A phenylalanine on a helix of the target, a putative bacterial PIN-family toxin, stands in the middle of the site considered here, with other hydrophobic side chains around it and charged ones nearby. The binder is a helical minibinder of 73 residues. Every structure and binding outcome that follows is computed, and none is measured.

Target sequence: MKVKILQIIIDTNVLISALRSQFGTSFRLLSLIGDSRFQTNLSVALVLEYEDVSKRPALNLQLTHQEIDDVLDFLCQTASLREIFYLWRPTLRDPKDDFVLELAVESNCDYIVTFNTKDFAEAEKFGIKAIKPNELLQIIGEIK

Starting binder: QRLEELQEELKRLKEEVEASEKASFEQFMALMKLRHRVRILRKKDPANEEIKERMEKEISRLIEILMEMKAKQ

The two are predicted to dock like this:
Amino acid sequence: MKVKILQIIIDTNVLISALRSQFGTSFRLLSLIGDSRFQTNLSVALVLEYEDVSKRPALNLQLTHQEIDDVLDFLCQTASLREIFYLWRPTLRDPKDDFVLELAVESNCDYIVTFNTKDFAEAEKFGIKAIKPNELLQIIGEIK
Amino acid sequence: QRLEELQEELKRLKEEVEASEKASFEQFMALMKLRHRVRILRKKDPANEEIKERMEKEISRLIEILMEMKAKQ
Repeated sequence: MKVKILQIIIDTNVLISALRSQFGTSFRLLSLIGDSRFQTNLSVALVLEYEDVSKRPALNLQLTHQEIDDVLDFLCQTASLREIFYLWRPTLRDPKDDFVLELAVESNCDYIVTFNTKDFAEAEKFGIKAIKPNELLQIIGEIK
Repeated sequence: QRLEELQEELKRLKEEVEASEKASFEQFMALMKLRHRVRILRKKDPANEEIKERMEKEISRLIEILMEMKAKQ
């Protein structure tokens, strides 16, 4: 029996958490990207949000824009890049989350990895569960 | 000769990590990128699978060493 590769989307707040602190579960997840136990998925819209948010001066991430670009390039190189050809009408009430749900449906994702799980509660009707980074690490057996 | 290039890069990064007192973000990125390149090669070319598997495990070990160094800072 083949072990299924979990299809995931990393929400922007998890990426920012990983860039802010190298001690947390978000950074540990970042350090595992490319692992055969899971596959990340990206769209152009999500990559653009990653860039916009990560380069905001107010976040004070203590990374240069070149270092942020290096991370974004790595994320793009390792992810399944999904083109969203349909403007699927979202069911979420917060419009800024709609493109993440659209990507998740298009990718047949198992999980949206986010700290803001309440915003994606409606994803469950599509068979998609929103979970925190530590929960993903538990599911793949990386932590207890 | 692509495998040899990856082996040389791993040797260089290993020596750099072993000489370091502090983890740097640049070291993390270099190791993660190298591991990705090894994984790509494993998918494309079945030759030398045992060597490539050992390389991937060593790179993951070096990443864990850097994480332990960072936790102590």

That phenylalanine is the target's F27, and the binder's F28 and M67 lie against it. The binder's second helix, which carries F28, also reaches the target's L63, D70, V71 and F74, while its third helix, which carries M67, passes the target's loop at Q22 and F23. Each mutant is made from the running best, initially the starting binder, and compared with it.

The first mutant is F25L/R35F/A71I. In the second helix, F25 rests on the target's L63 and V71, and R35 hydrogen-bonds to the target's backbone at S31 and I33. In the third, A71 meets the target's F23. The takeaway is that predicted binding deteriorates sharply. No reliable pose emerges, and the smaller leucine, the lost hydrogen bonding and the bulkier isoleucine cannot be judged separately.

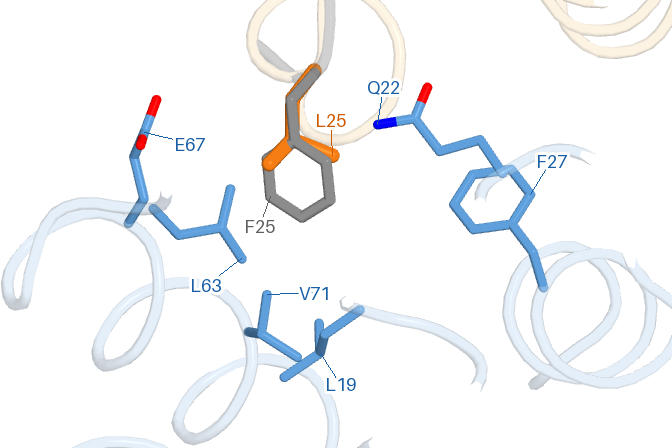
F25L overlaid on the earlier pose near the target's L63 and V71, with the old side chain gray, the new one orange and target residues blue. Here and below, any dashes link polar atoms that lie close in one sampled model; a bond that most other predictions lack is treated as absent in the text.

F25L/M29E pairs the same leucine with a change one turn along, where M29 lies across the target's D70, V71 and F74. Predicted affinity goes far down, and the binder's placement becomes uncertain. Glutamate plausibly suits this spot poorly, since it brings a negative charge to a hydrophobic patch bordered by an aspartate.

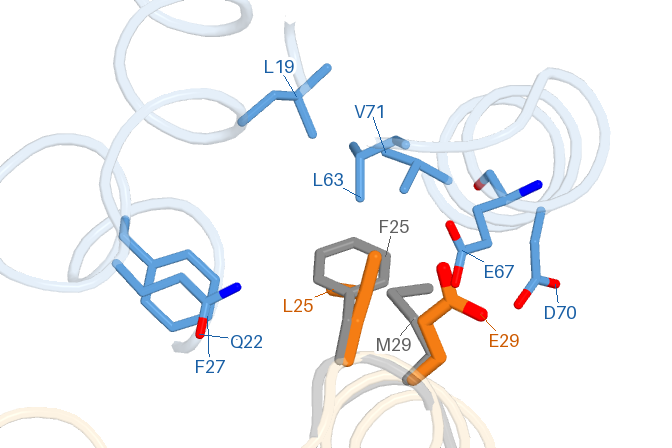
F25L/M29E overlaid on the earlier pose, beside the target's L63, D70 and V71.

F25Y/A71N adds a hydroxyl to the ring on the target's L63 and V71, and an amide in place of the methyl on the target's F23. Checked in silico, it looks like a large downgrade, with no dependable pose. Both mutations put polar groups against nonpolar partners, which may cost water contacts without replacing them.

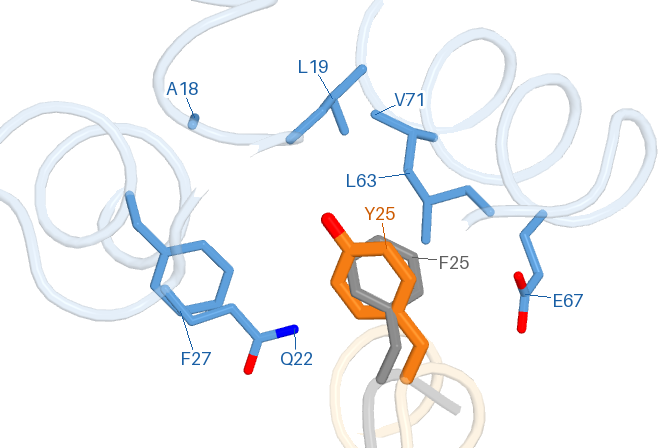
F25Y among the target's L19, F27, L63 and V71.

In M32E/K70R, the second-helix methionine has been touching the target's S31 and F74, and the third-helix lysine the target's Q22 and F23. The upshot is much weaker predicted binding. The complex is too uncertain to read, but a carboxylate against F74 seems a likelier culprit than the exchange of one positive side chain for another.

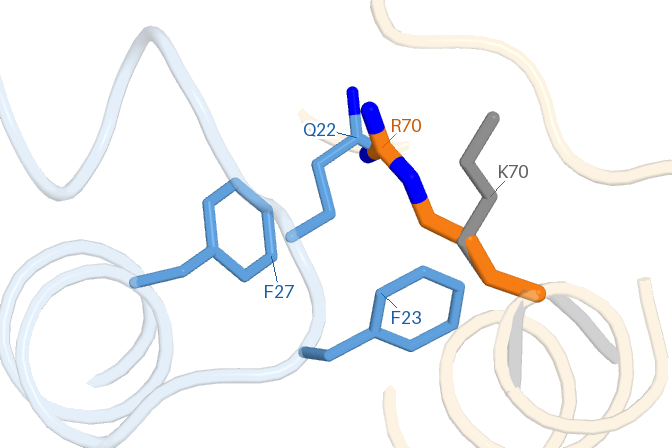
K70R overlaid on the earlier pose, near the target's Q22 and F23.

F28R/K33V replaces the ring on the target's F27 and the lysine that forms a salt bridge with the target's D70. Predicted affinity falls steeply, and no clear binding mode remains. Trading a contact between aromatic residues for a charged side chain could explain this, though the valine's share is unknown.

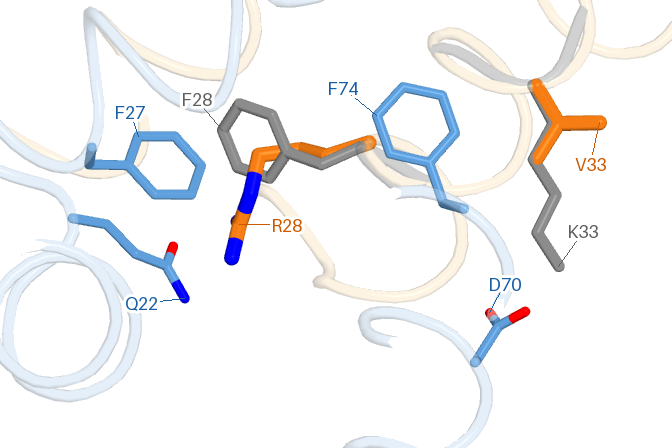
F28R/K33V overlaid on the earlier pose, with the target's F27, D70 and F74.

F25H/R39E alters both ends of the second helix's binding face: F25, on the target's L63 and V71, and R39, which hydrogen-bonds to the target's backbone at I33 and G34. In silico this is a downgrade, again without a trustworthy pose. Histidine is more polar than phenylalanine, and glutamate cannot donate hydrogen bonds to backbone carbonyls as arginine can, so either may contribute.

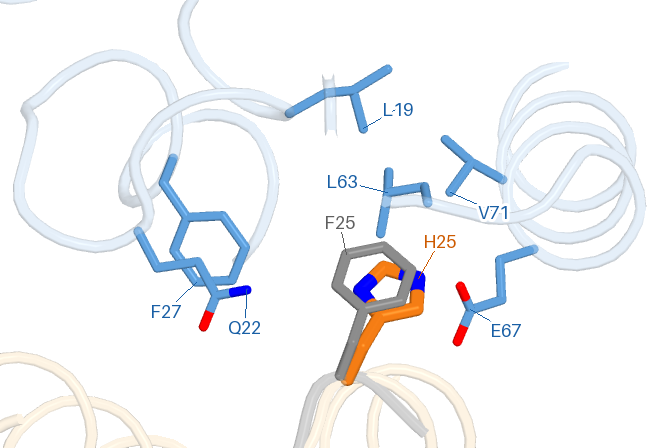
F25H overlaid on the earlier pose, near the target's F27, L63 and V71.

K33N/E53A removes the salt bridge to the target's D70, along with a third-helix glutamate that has no lasting contact with the target. Here the takeaway is that predicted binding improves greatly, and the mutant becomes the running best. N33 only grazes the target's F74 and Q77, and A53 makes no steady contact, but the binder's F25 now reaches the target's E67, and its M67 the target's S31. The salt bridge appears dispensable. The helices may seat better, although neither mutation can claim the gain alone.

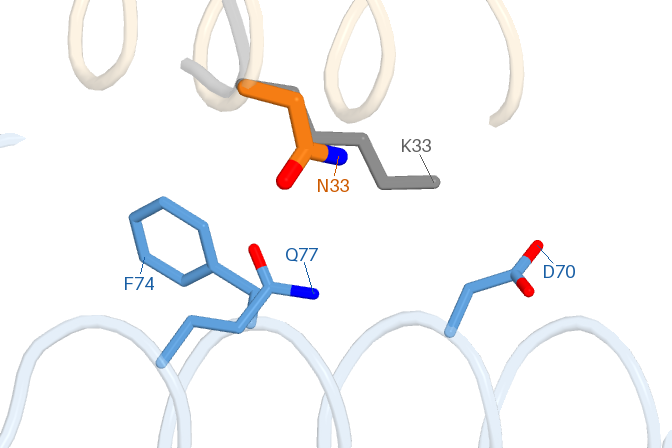
K33N near the target's D70, F74 and Q77.

M29F/N33D/R39E changes the methionine on the target's V71 and F74, the newly introduced asparagine, and the arginine now resting on the target's G34. Predicted affinity drops a long way, leaving the pose unresolved. A rigid ring may fit less well than methionine, and the new acidic groups could be repelled by the target's D70 and D35.

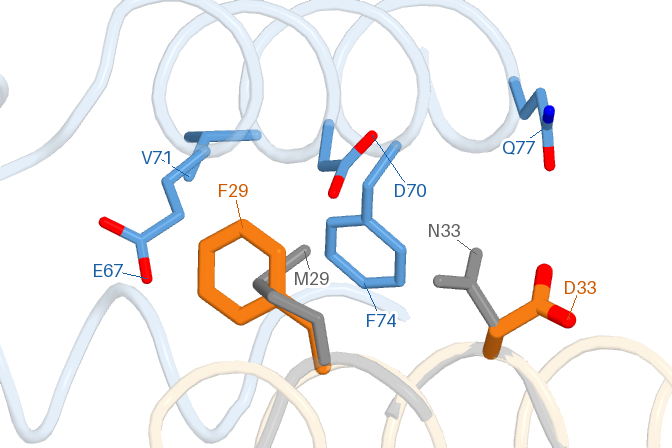
M29F/N33D overlaid on the earlier pose, facing the target's D70, V71 and F74.

M32L/A71E acts on the binder's contacts with the target's S31 and F74 at position 32, and with the target's F23 at position 71. The calculation shows a severe downgrade and no convincing placement. Leucine keeps the hydrophobic character but is shorter and branched, while glutamate puts charge beside an aromatic ring. Either might disturb the fit.

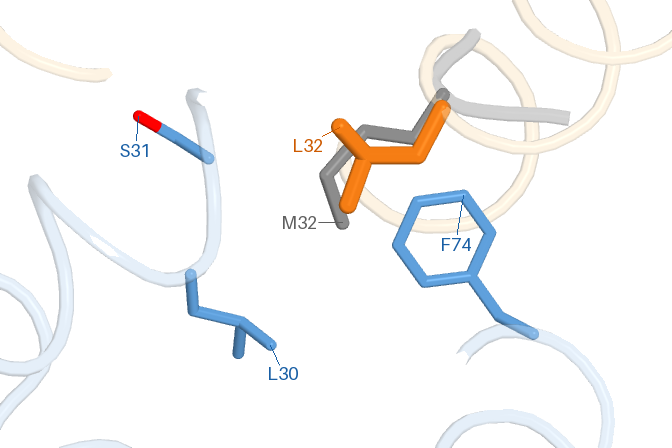
M32L beside the target's L30, S31 and F74.

F25N/R39L exchanges the ring lying on the target's L63, E67 and V71, and the arginine on the target's G34. The conclusion is that predicted binding deteriorates badly, with no settled pose. Asparagine is probably too small and polar to cover the hydrophobic patch, and leucine lacks arginine's reach and hydrogen-bonding ability.

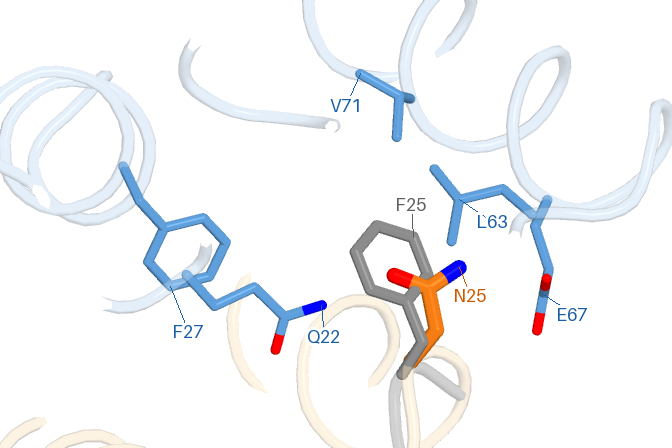
F25N overlaid on the earlier pose, near the target's L63, E67 and V71.

F25L/K70T puts leucine at that same patch and shortens the lysine that touches the target's Q22. Predicted affinity goes down, though a pose is retained. L25 contacts the target's F27 and L63 but not V71 or E67, and T70 contacts the target's Q22 and F23. The binder's F28 gains Q22, while its M67 loses the target's S31. These mixed shifts do not clearly account for the decline.

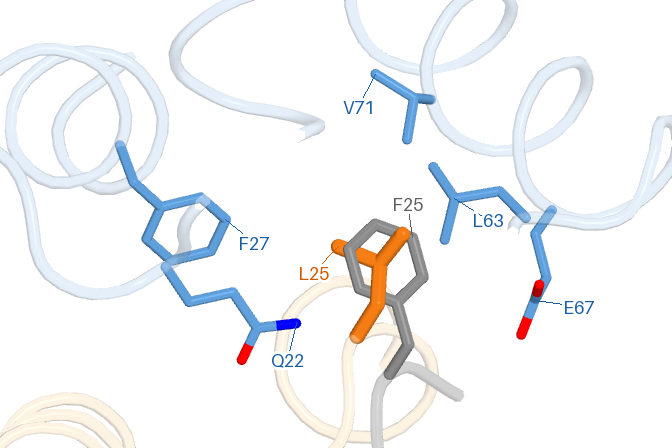
F25L with the target's F27, L63, E67 and V71.

E50A/K70A trims that lysine on the target's Q22 further, together with a third-helix glutamate that makes no steady contact. Checked in silico, it looks like an upgrade, and both alanines pass into the running best. A70 just brushes the target's Q22 and F23. The binder's F25 picks up the target's L19 and its F28 picks up Q22, while its M67 loses the target's S31. A small side chain may let the loop settle closer, or the helix-favoring alanines may steady the binder itself.

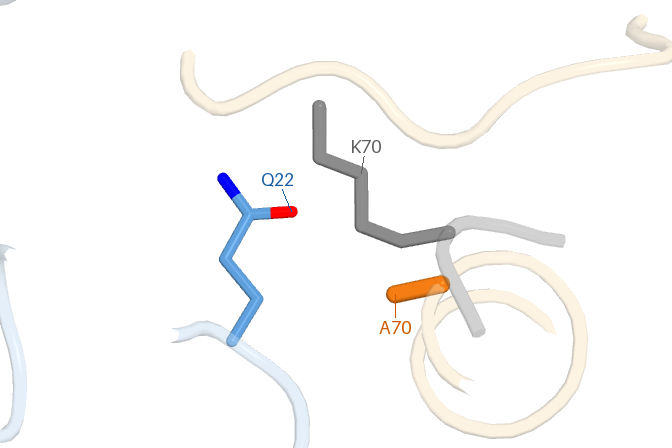
K70A next to the target's Q22.

R39Y/A70S replaces the arginine, which here lies on the target's G34 and hydrogen-bonds to its backbone, and adds a hydroxyl to the alanine near the target's Q22 and F23. The takeaway is a large fall in predicted binding. Y39 holds no steady contact. S70 hydrogen-bonds to Q22, and the binder's R35 and H36 bond to the target's backbone at I33 and Q77. Those additions do not compensate, perhaps because the hold on the G34 loop matters more.

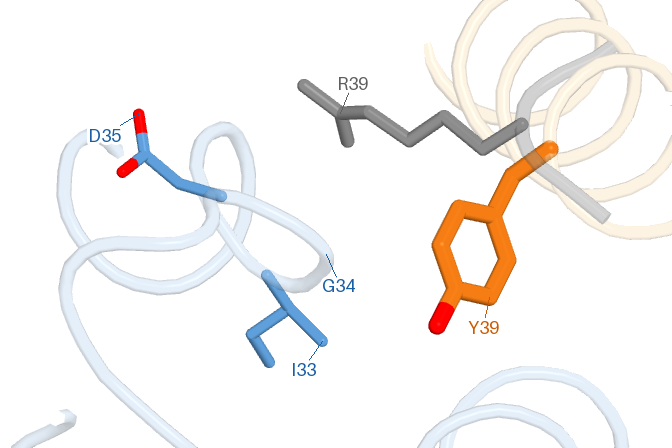
R39Y near the target's I33, G34 and D35.

F28Y/M67F changes the residues flanking the target's F27: the binder's F28, which also touches the target's Q22, and its M67, which also touches the target's R28. Predicted affinity goes far down, and no pose can be trusted. Both replacements are larger, so crowding around F27 is a reasonable guess.

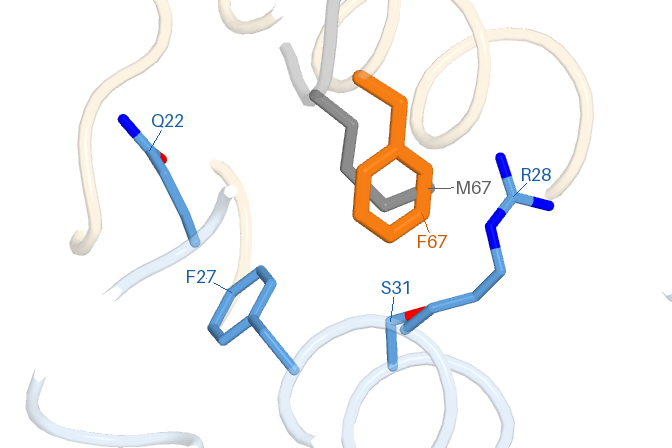
M67F beside the target's F27, R28 and S31.

F28I/M29D alters neighbors on the second helix, one against the target's Q22 and F27, the other against its V71 and F74. In silico it is a heavy downgrade with no clear docking position. Isoleucine lacks the flat aromatic face, and aspartate, like the earlier glutamate, would put charge on a hydrophobic surface near the target's D70.

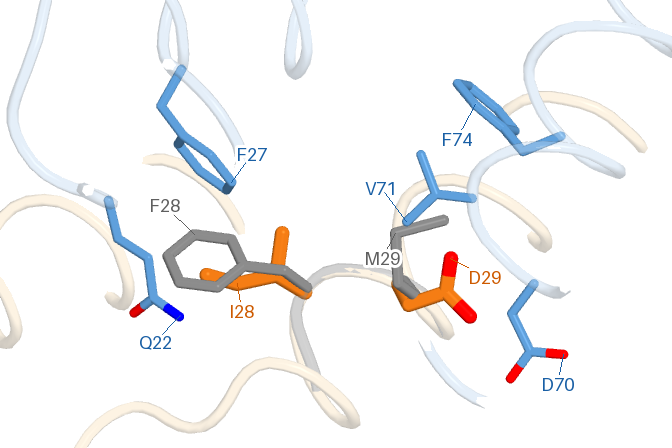
F28I/M29D overlaid on the earlier pose, with the target's F27, V71 and F74.

R2T/F25L combines a change near the binder's N-terminus, where R2 makes no steady contact, with replacement of the ring now spanning the target's L19, L63, E67 and V71. The upshot is that predicted binding improves, and this becomes the running best. L25 keeps L63 and V71, and T2 stays clear of the target, so the contacts offer no evident reason for the gain. Leucine is at least acceptable here, which suggests that its earlier losses depended on the accompanying mutations or the surrounding sequence.

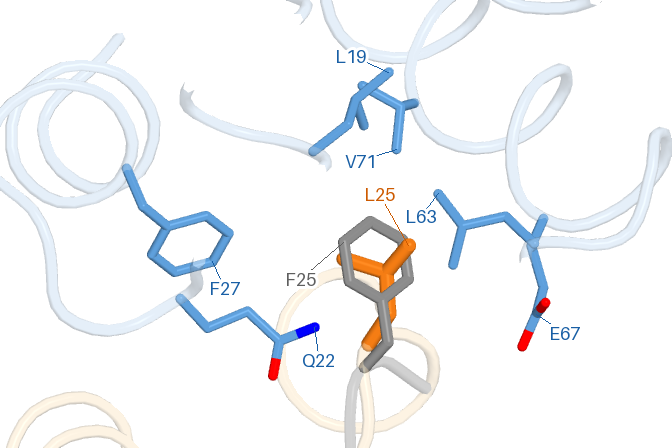
F25L among the target's L19, L63, E67 and V71.

F28W/H36F enlarges the ring on the target's Q22 and F27 and replaces the second-helix histidine resting on the target's T78. Predicted affinity declines steeply, with no credible pose. Tryptophan may be too broad for the space, and phenylalanine gives up histidine's polar atoms beside the target's Q77 and T78.

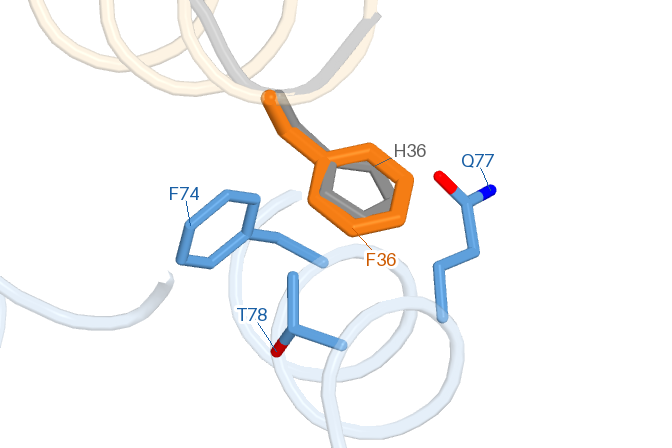
H36F overlaid on the earlier pose, near the target's F74, Q77 and T78.

L25M/E64V/A71Y changes the leucine on the target's L63 and V71, the alanine skimming the target's F23, and a third-helix glutamate. That glutamate forms a salt bridge with the target's R28, although it also lies near the like-charged E142 of the target. The computed result is a large downgrade, and the placement is lost. The missing ion pair or tyrosine's bulk may be responsible, and methionine's effect cannot be separated from theirs.

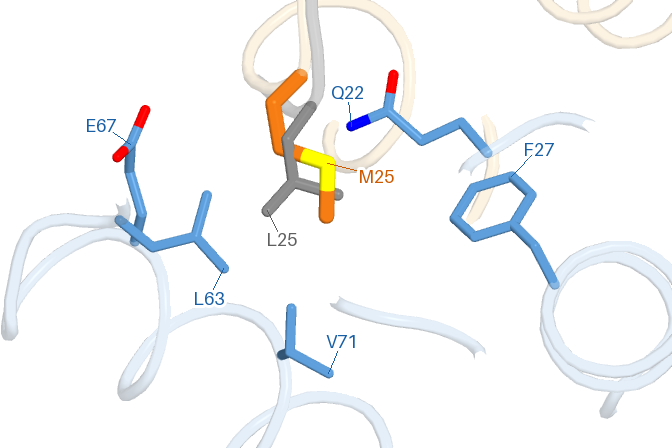
L25M overlaid on the earlier pose, near the target's F27, L63 and V71.

E26S/R35M/I65E replaces the arginine that hydrogen-bonds to the target's backbone at S31, plus a residue in each of the second and third helices that has no steady contact. The takeaway is that predicted binding improves, and all three mutations enter the running best. None of the new side chains holds a contact, yet the binder's L25 gains the target's Q22, its M32 gains the target's F27, and its A71 sits more firmly on the target's F23. The benefit may come indirectly, through closer seating of the existing face.

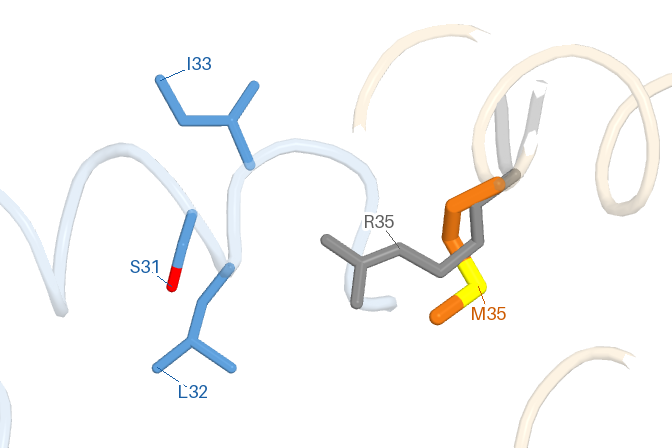
R35M near the target's S31, L32 and I33.

This mutant is the best overall, with a confidently modelled interface and far better predicted binding than the start. It carries R2T/F25L/E26S/K33N/R35M/E50A/E53A/I65E/K70A.

Final binder: QTLEELQEELKRLKEEVEASEKASLSQFMALMNLMHRVRILRKKDPANEAIKARMEKEISRLIEELMEMAAKQ

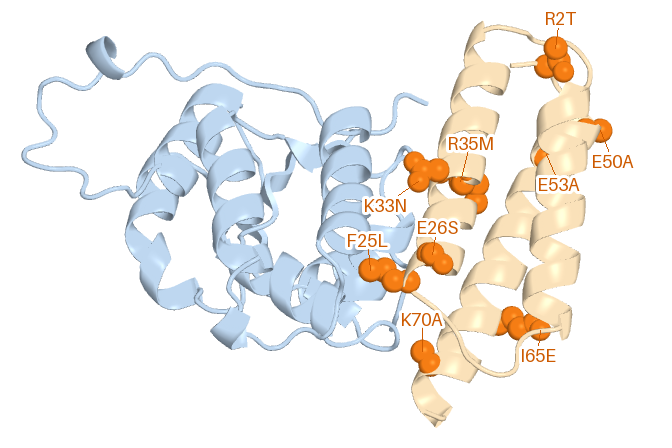
The final complex, with the target pale blue, the binder pale orange and the side chains that differ from the start as orange spheres.

Against this target, the predictions favor a close-fitting hydrophobic face centered on its F27. Binder position 25 takes leucine or phenylalanine over the target's L63 and V71, and position 28 keeps phenylalanine against the target's F27 and Q22. Flexible methionines suit binder positions 29 and 32, covering the target's V71, F74 and L30, and position 67, against the target's F27 and R28. Alanines suit binder positions 70 and 71, beside the target's F23. At the rim, the favored design retains R39 on the target's G34, H36 on its T78, and E64 paired with its R28, whereas the polar contacts of the binder's original K33 and R35 appear expendable.

The predictions disfavor charged or polar groups on the hydrophobic face, larger rings around the target's F27, anything bigger than alanine at binder position 71, and replacement of the binder's R39. Because every mutant combines mutations, these preferences are inferred from combinations, and the fit of the whole face is a better guide than any single salt bridge or hydrogen bond.